# Mutating a nanobody against a Listeria helix-turn-helix regulator

The target was a helix-turn-helix transcriptional regulator from Listeria: MNKELMNLVGERKYTEIAKNLSISANYFGLIVTGKRTPSLEVAKEISDYFNSTVEELFFNHKSDEKTQKLTKIGGM

The starting binder was a 121-residue nanobody: EVQLVESGGGLVQPGGSLRLSCAASGRTDSINNVGWFRQAPGKGRELVASIRISSGSTYYPDSVEGRFTISRDNAKRMVYLQMNSLRAEDTAVYYCAADLRIAGDDYEVYWGQGTQVTVSS

Backbone model:
């Protein structure tokens, strides 16, 4: 679950948000629920739409395991 | 898996220049984008440059446009950040990051350990 993104979405429909992005509503929903991790390009588009930052939405250090892959340090 | 190691940070006077390097090793053939992020004390990580490895397409936010240049050397598996006209507000730890495609629309992002840039007179 991406809690910050879920909070920004609120009660708005994914179809309304996604028409302003380069992705489908279904894919946007998968990103919001943490079932997919977007590329840096898509993460940037979503962050810009919500007037936020890629770090705040996708790379916070207190996220669940799916979001933690976006903030993994040291590589492997 | 991919490992990223940043280098080139240091102390520099305002108006000066630094060149950061990001060395990639491991399975680098799957890298899609490389980005540079910076993190000032008490703040989140801010994207300051990115490049799509396949096309060379770049992105910069307004705060660094015209001062920072990202480039790649795919043969050496290196990405560079040339930082010119540095200002005190550019002081931060700089991280390189790479997104790798693991399935059609699913990615994984790897981060380096960071290199400190301090701009002070």
């Amino acid at each position: 679950m991406n809690k910050e993104l879920m909070n920004l979405v609120g009660e708005r429909k994914y179809t309304e948000i996604a028409k302003n992005l380069s992705i489908s509503a279904n894919y946007f929903g998968l990103i919001v629920t943490g079932k997919r991790t977007p590329s840096l390009e898509v993460a940037k588009e979503i962050s810009d739409y919500f007037n936020s930052t890629v770090e705040e939405l996708f790379f916070n250090h207190k996220s669940d395991e799916k979001t933690q892959k976006l903030t993994k340090i040291g590589g492997m | 898996e991919v490992q990223l190691v940043e280098s080139g940070g240091g102390l520099v006077q305002p108006g000066g220049s630094l060149r950061l390097s990001c060395a990639a090793s491991g399975r680098t053939d799957s890298i899609n984008n490389v980005g540079w992020f910076r993190q000032a004390p008490g703040k989140g990580r801010e994207l300051v440059a990115s490049i799509r490895i396949s096309s060379g397409s770049t992105y910069y936010p307004d705060s660094v446009e015209g001062r920072f240049t990202i480039s790649r050397d795919n043969a050496k598996r290196m990405v560079y950040l040339q930082m010119n006209s540095l200002r005190a507000e550019d002081t931060a730890v700089y991280y390189c990051a790479a997104d790798l495609r693991i399935a059609g629309d699913d990615y994984e992002v790897y981060w380096g350990q960071g290199t400190q840039v301090t701009v002070s007179s």

All structures and binding outcomes here were computed, and none was measured in an assay. Residues are numbered sequentially along each chain, not by an antibody scheme.

The site included a target loop, R36 to S39, and neighbouring helices bearing nonpolar L40 and F59 and charged E41, K44 and E55. The binder's CDR3 ran along the loop, its CDR1 and CDR2 met target E41, and its framework lay against target K44, E55 and F59. Each trial mutated the best design so far, called the parent, and was compared with it.

## Trial 1: S50N+A97L

With S50N in CDR2 and A97L in CDR3, predicted binding went up. S50 had made no lasting contact, whereas N50 rested against target L40. A97 had only grazed target L40, while the longer L97 reached target F59. Binder N33 also traded packing against target E41 for a hydrogen bond, and binder R45 lost its backbone hydrogen bond to target E55.

Better coverage of the nonpolar patch may explain the gain, though neither mutation was tested alone. Both were carried forward.

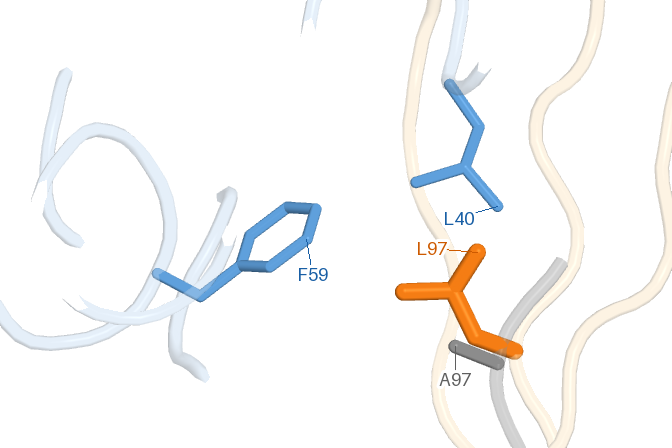
A97L is shown with target L40 and F59, with the old side chain gray, the new one orange and target residues blue. Each close-up shows one of several predicted models, with close polar atoms joined by dashes; the text counts only contacts that most of the models share.

## Trial 2: D105Y+D106S

Judged against the parent, the D105Y+D106S variant's predicted hold was far looser. In CDR3, D105 had formed a salt bridge with target R36 and a backbone hydrogen bond to target Y27. D106 had lain against target R36 and hydrogen-bonded to the backbone of target T37. The variant could not be placed reliably, perhaps because it removed two negative charges beside an arginine.

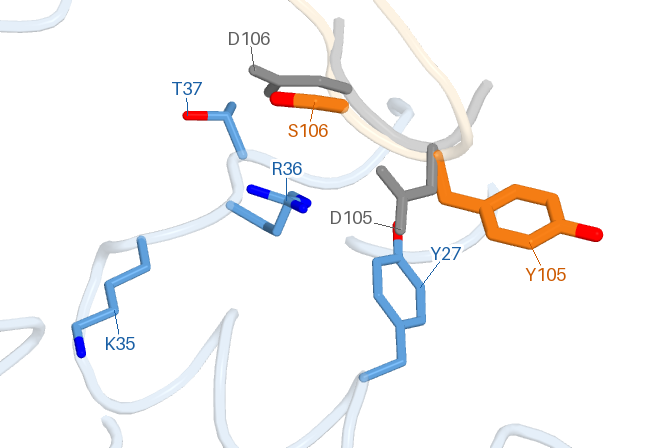
D105Y+D106S is shown with target Y27, K35, R36 and T37.

## Trial 3: G35M

Carrying G35M, the modelled complex appeared far less stable than the parent's. G35, in CDR1, had no consistent target contact, and the variant had no dependable pose, so contacts do not explain the loss. There may have been no room for methionine.

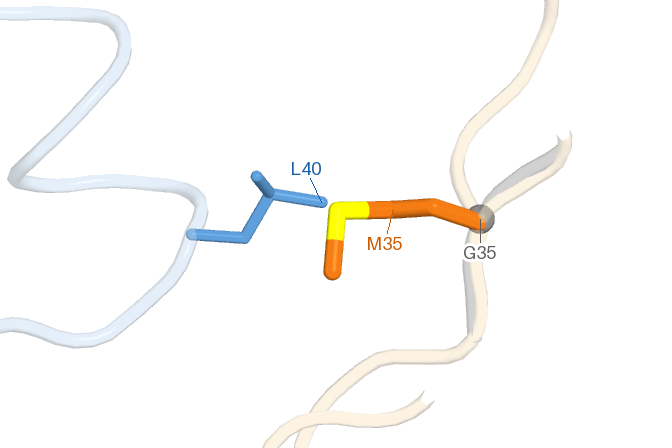
G35M is overlaid on the parent's pose beside target L40.

## Trial 4: L97G+D99N

For L97G+D99N, the predicted result was a large loss of binding. In CDR3, L97 had touched target F59, and D99 had hydrogen-bonded to the backbone of target L40, despite the like charge of target E41 nearby. Removing that repulsion might seem helpful, but asparagine usually accepts hydrogen bonds less strongly, and glycine offers no side chain for packing. The pose was uncertain, and either mutation could have been responsible.

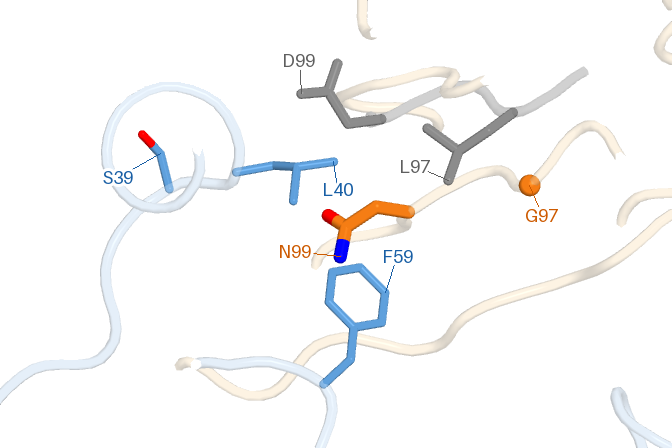
L97G+D99N is shown with target S39, L40 and F59.

## Trial 5: E108P

Carrying E108P, the binder was predicted to bind worse than the parent. In CDR3, E108 had only brushed target K69, and P108 made no stable contact, although binder D105 gained packing against target R36. So little contact was lost that proline's restriction of the backbone is a likelier cause.

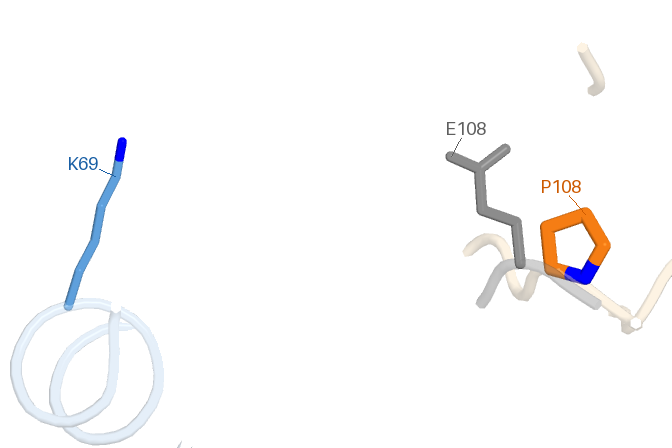
E108P is shown with target K69.

## Trial 6: N32Y+L97S

With N32Y+L97S, predicted binding dropped sharply. N32, in CDR1, had skimmed target S39 and E41, while L97 had leaned on target F59. No trustworthy pose emerged. Small, polar serine would be a poor partner for phenylalanine, but the tyrosine's bulk may also have mattered.

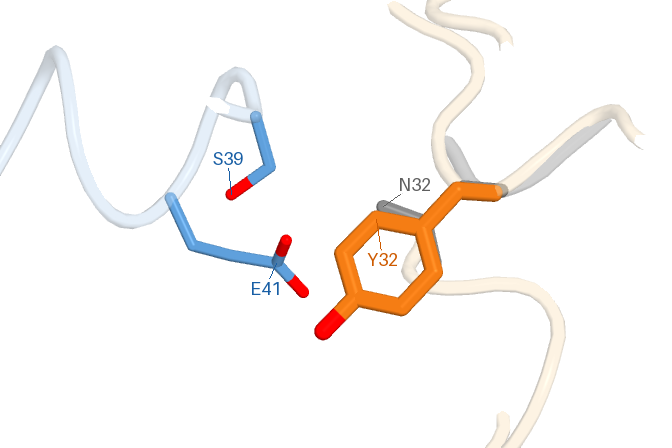
N32Y is overlaid on the parent's pose beside target S39 and E41.

## Trial 7: N32A

The N32A variant's computed hold was about as firm as the parent's. Alanine gave up the faint contacts with target S39 and E41. Binder N33 exchanged its hydrogen bond to target E41 for packing, and framework F37 reached target L40. The asparagine at position 32 thus seemed dispensable, but the mutation was not kept.

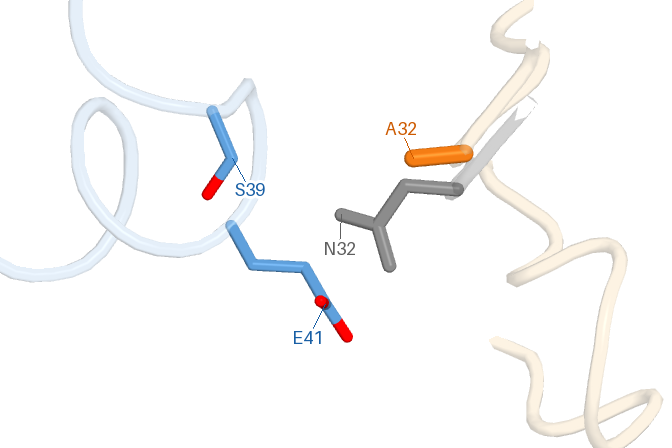
N32A is shown with target S39 and E41.

## Trial 8: N33F

With N33F, the predicted complex looked much less stable than the parent's. N33, in CDR1, had sat against target L40 and hydrogen-bonded to target E41. The variant had no reliable pose. Phenylalanine cannot make that bond and may have been too large for the space.

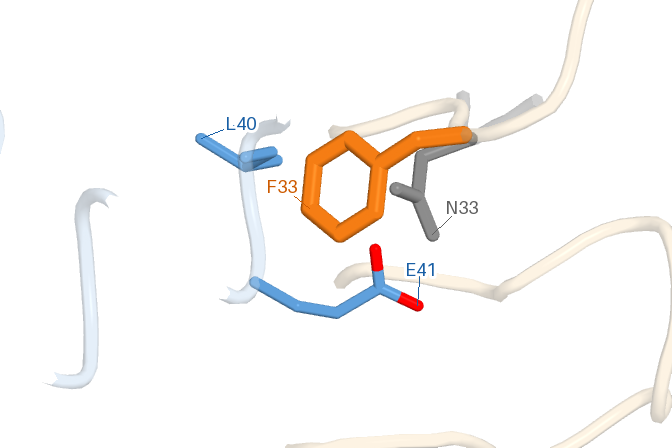
N33F is overlaid on the parent's pose beside target L40 and E41.

## Trial 9: D106G+V109I

The computed outcome for D106G+V109I, both in CDR3, was a loss of binding. G106 lacked the aspartate's hydrogen bond to the backbone of target T37 and scarcely met target R36. V109 had nestled against target F59 and L70, whereas I109 only grazed those residues and target T37. Contacts thinned at both positions, so neither mutation can be singled out.

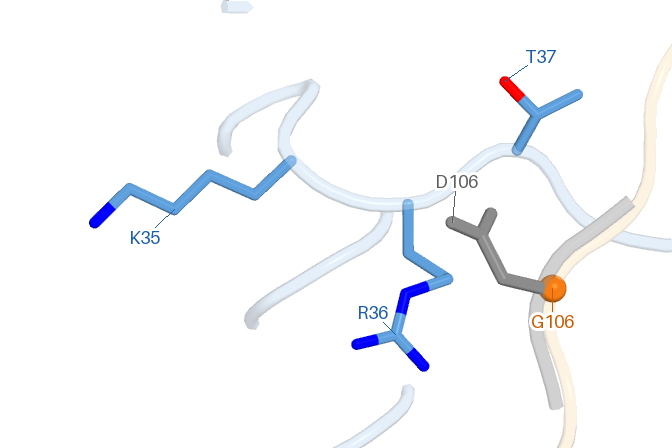
D106G is shown with target K35, R36 and T37.

## Trial 10: Y107V

Carrying Y107V, the binder was expected to bind far worse than the parent. Y107, in CDR3, had shared a backbone-to-backbone hydrogen bond with target T37 and covered target P38 and S39. The variant's placement was uncertain, but short, branched valine probably could not cover the same surface.

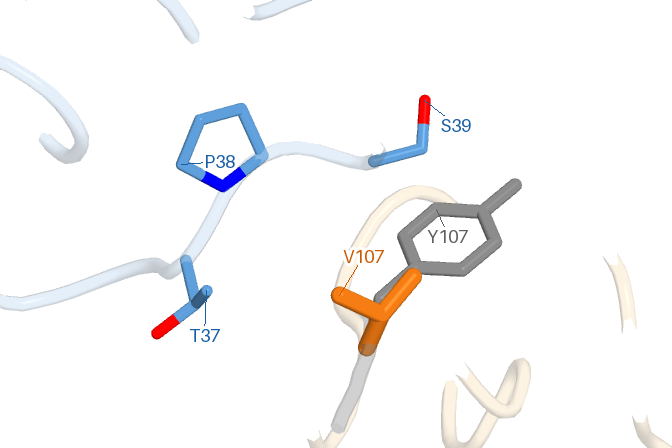
Y107V is shown with target T37, P38 and S39.

## Trial 11: Y107W

With Y107W, predicted binding fell steeply, again leaving no dependable pose. Since both a smaller side chain and a larger aromatic one fared badly, the surface at target P38 and S39 seemed to suit tyrosine's particular shape.

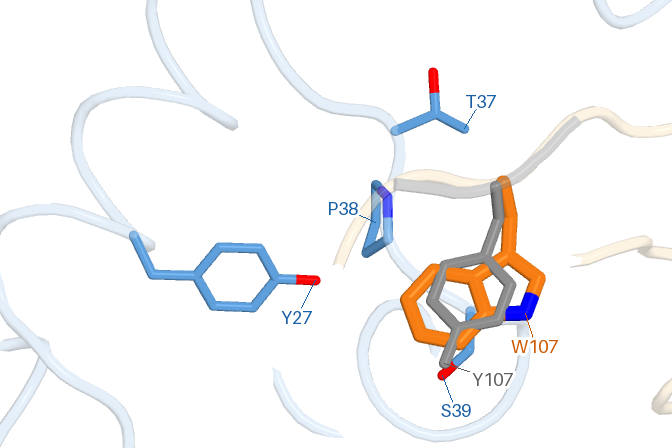
Y107W is shown with target Y27, T37, P38 and S39.

## Trial 12: D99R

Compared with the parent, D99R had a far looser modelled hold. A positive charge near target E41 might look attractive, but arginine cannot replace aspartate as a hydrogen-bond acceptor for the backbone of target L40, and it is much longer. No convincing pose was found, suggesting that this bond or the compact fit mattered more than the nearby charge.

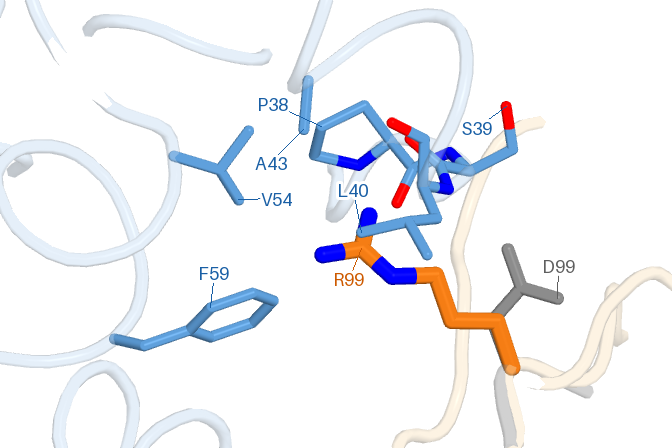
D99R is overlaid on the parent's pose among target P38, S39, L40, A43, V54 and F59.

## Trial 13: L97N

Carrying L97N, the computed complex appeared far less stable than the parent's, and its geometry was uncertain. Asparagine is close to leucine in size but polar. This single mutation therefore suggested that the contact with target F59 needed nonpolar character, consistent with the variants containing glycine or serine here.

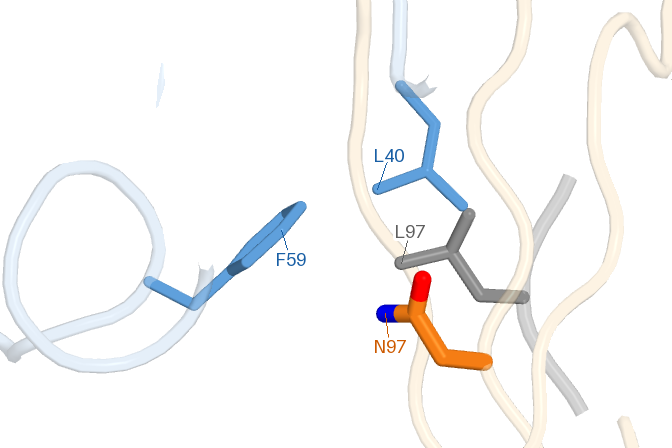
L97N is shown with target L40 and F59.

## Trial 14: N33Y+R52Y

For N33Y+R52Y, the prediction was a large loss of binding. Target E41 had been held by a hydrogen bond from binder N33 and a salt bridge from R52 in CDR2. The variant could not be positioned with confidence. Added bulk at position 33, lost charge at position 52, or both could account for this.

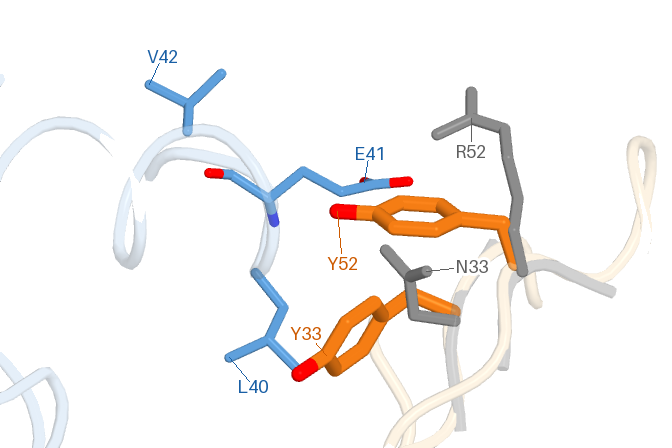
N33Y+R52Y is overlaid on the parent's pose beside target L40, E41 and V42.

## Trial 15: G104D

Carrying G104D, the binder was predicted to bind better than the parent. Neither glycine nor aspartate at this CDR3 position kept contact with the target. The pose shifted, binder N33 regained packing against target E41, and binder D99 no longer sat close to that like charge.

Those two contact changes had also appeared in trials 7 and 9 without a gain, so they do not fully explain this one. An effect on the shape of CDR3 is possible. G104D joined S50N+A97L in the new parent.

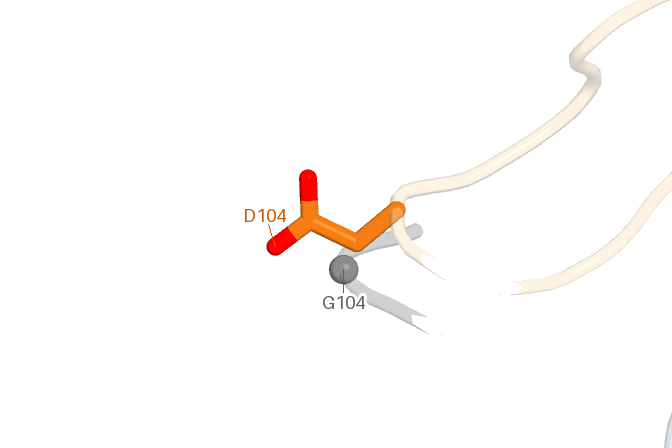
G104D is shown with no target residue near enough to draw.

## Trial 16: V109Y

With V109Y, predicted binding rose greatly. In the parent's CDR3, V109 had rested on target F59. Y109 kept that contact, extended to target T37 and L40, and hydrogen-bonded to the backbone of target P38. Binder L97 replaced N50 against target L40, and binder R45 recovered its backbone hydrogen bond to target E55.

Tyrosine probably suited this spot because its ring covered nonpolar surface while its hydroxyl reached the backbone, a combination neither valine nor isoleucine offers. The mutation was kept.

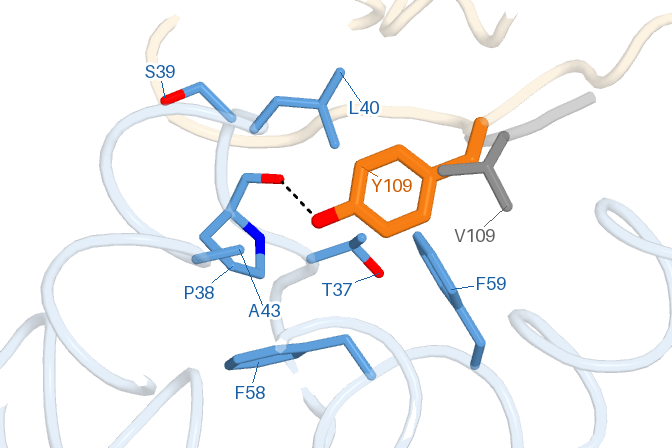
V109Y is shown with target T37, P38, S39, L40, A43, F58 and F59.

## The final design: S50N+A97L+G104D+V109Y

The best design overall, predicted to bind far better than the start, had this sequence: EVQLVESGGGLVQPGGSLRLSCAASGRTDSINNVGWFRQAPGKGRELVANIRISSGSTYYPDSVEGRFTISRDNAKRMVYLQMNSLRAEDTAVYYCLADLRIADDDYEYYWGQGTQVTVSS

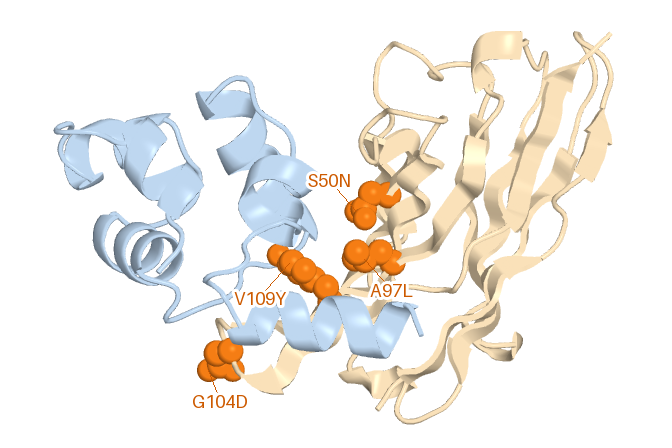
The whole final complex is shown with the target pale blue, the binder pale orange and the side chains that differ from the start as orange spheres.

## What this target wants from a binder

The predictions favored covering target L40 and F59 with a nonpolar leucine at binder position 97 and a tyrosine at 109, supported by framework F37 and W111. They also favored hydrogen bonds to the target's backbone at T37, P38 and L40, supplied by binder D99, D106, Y107 and Y109.

Around this core, the favored designs matched the target's charges. Binder D105 and D106 faced target R36 and K66, while binder N33 and R52 held target E41. Aspartate was preferred to glycine at binder position 104 without any direct contact, and position 32 tolerated alanine.

The predictions argued against glycine or polar residues at binder position 97, aromatic rings at 33, methionine at 35, arginine at 99, proline at 108, and valine or tryptophan at 107. Removing D105, D106 or R52 also looked costly, although each was changed only alongside another mutation.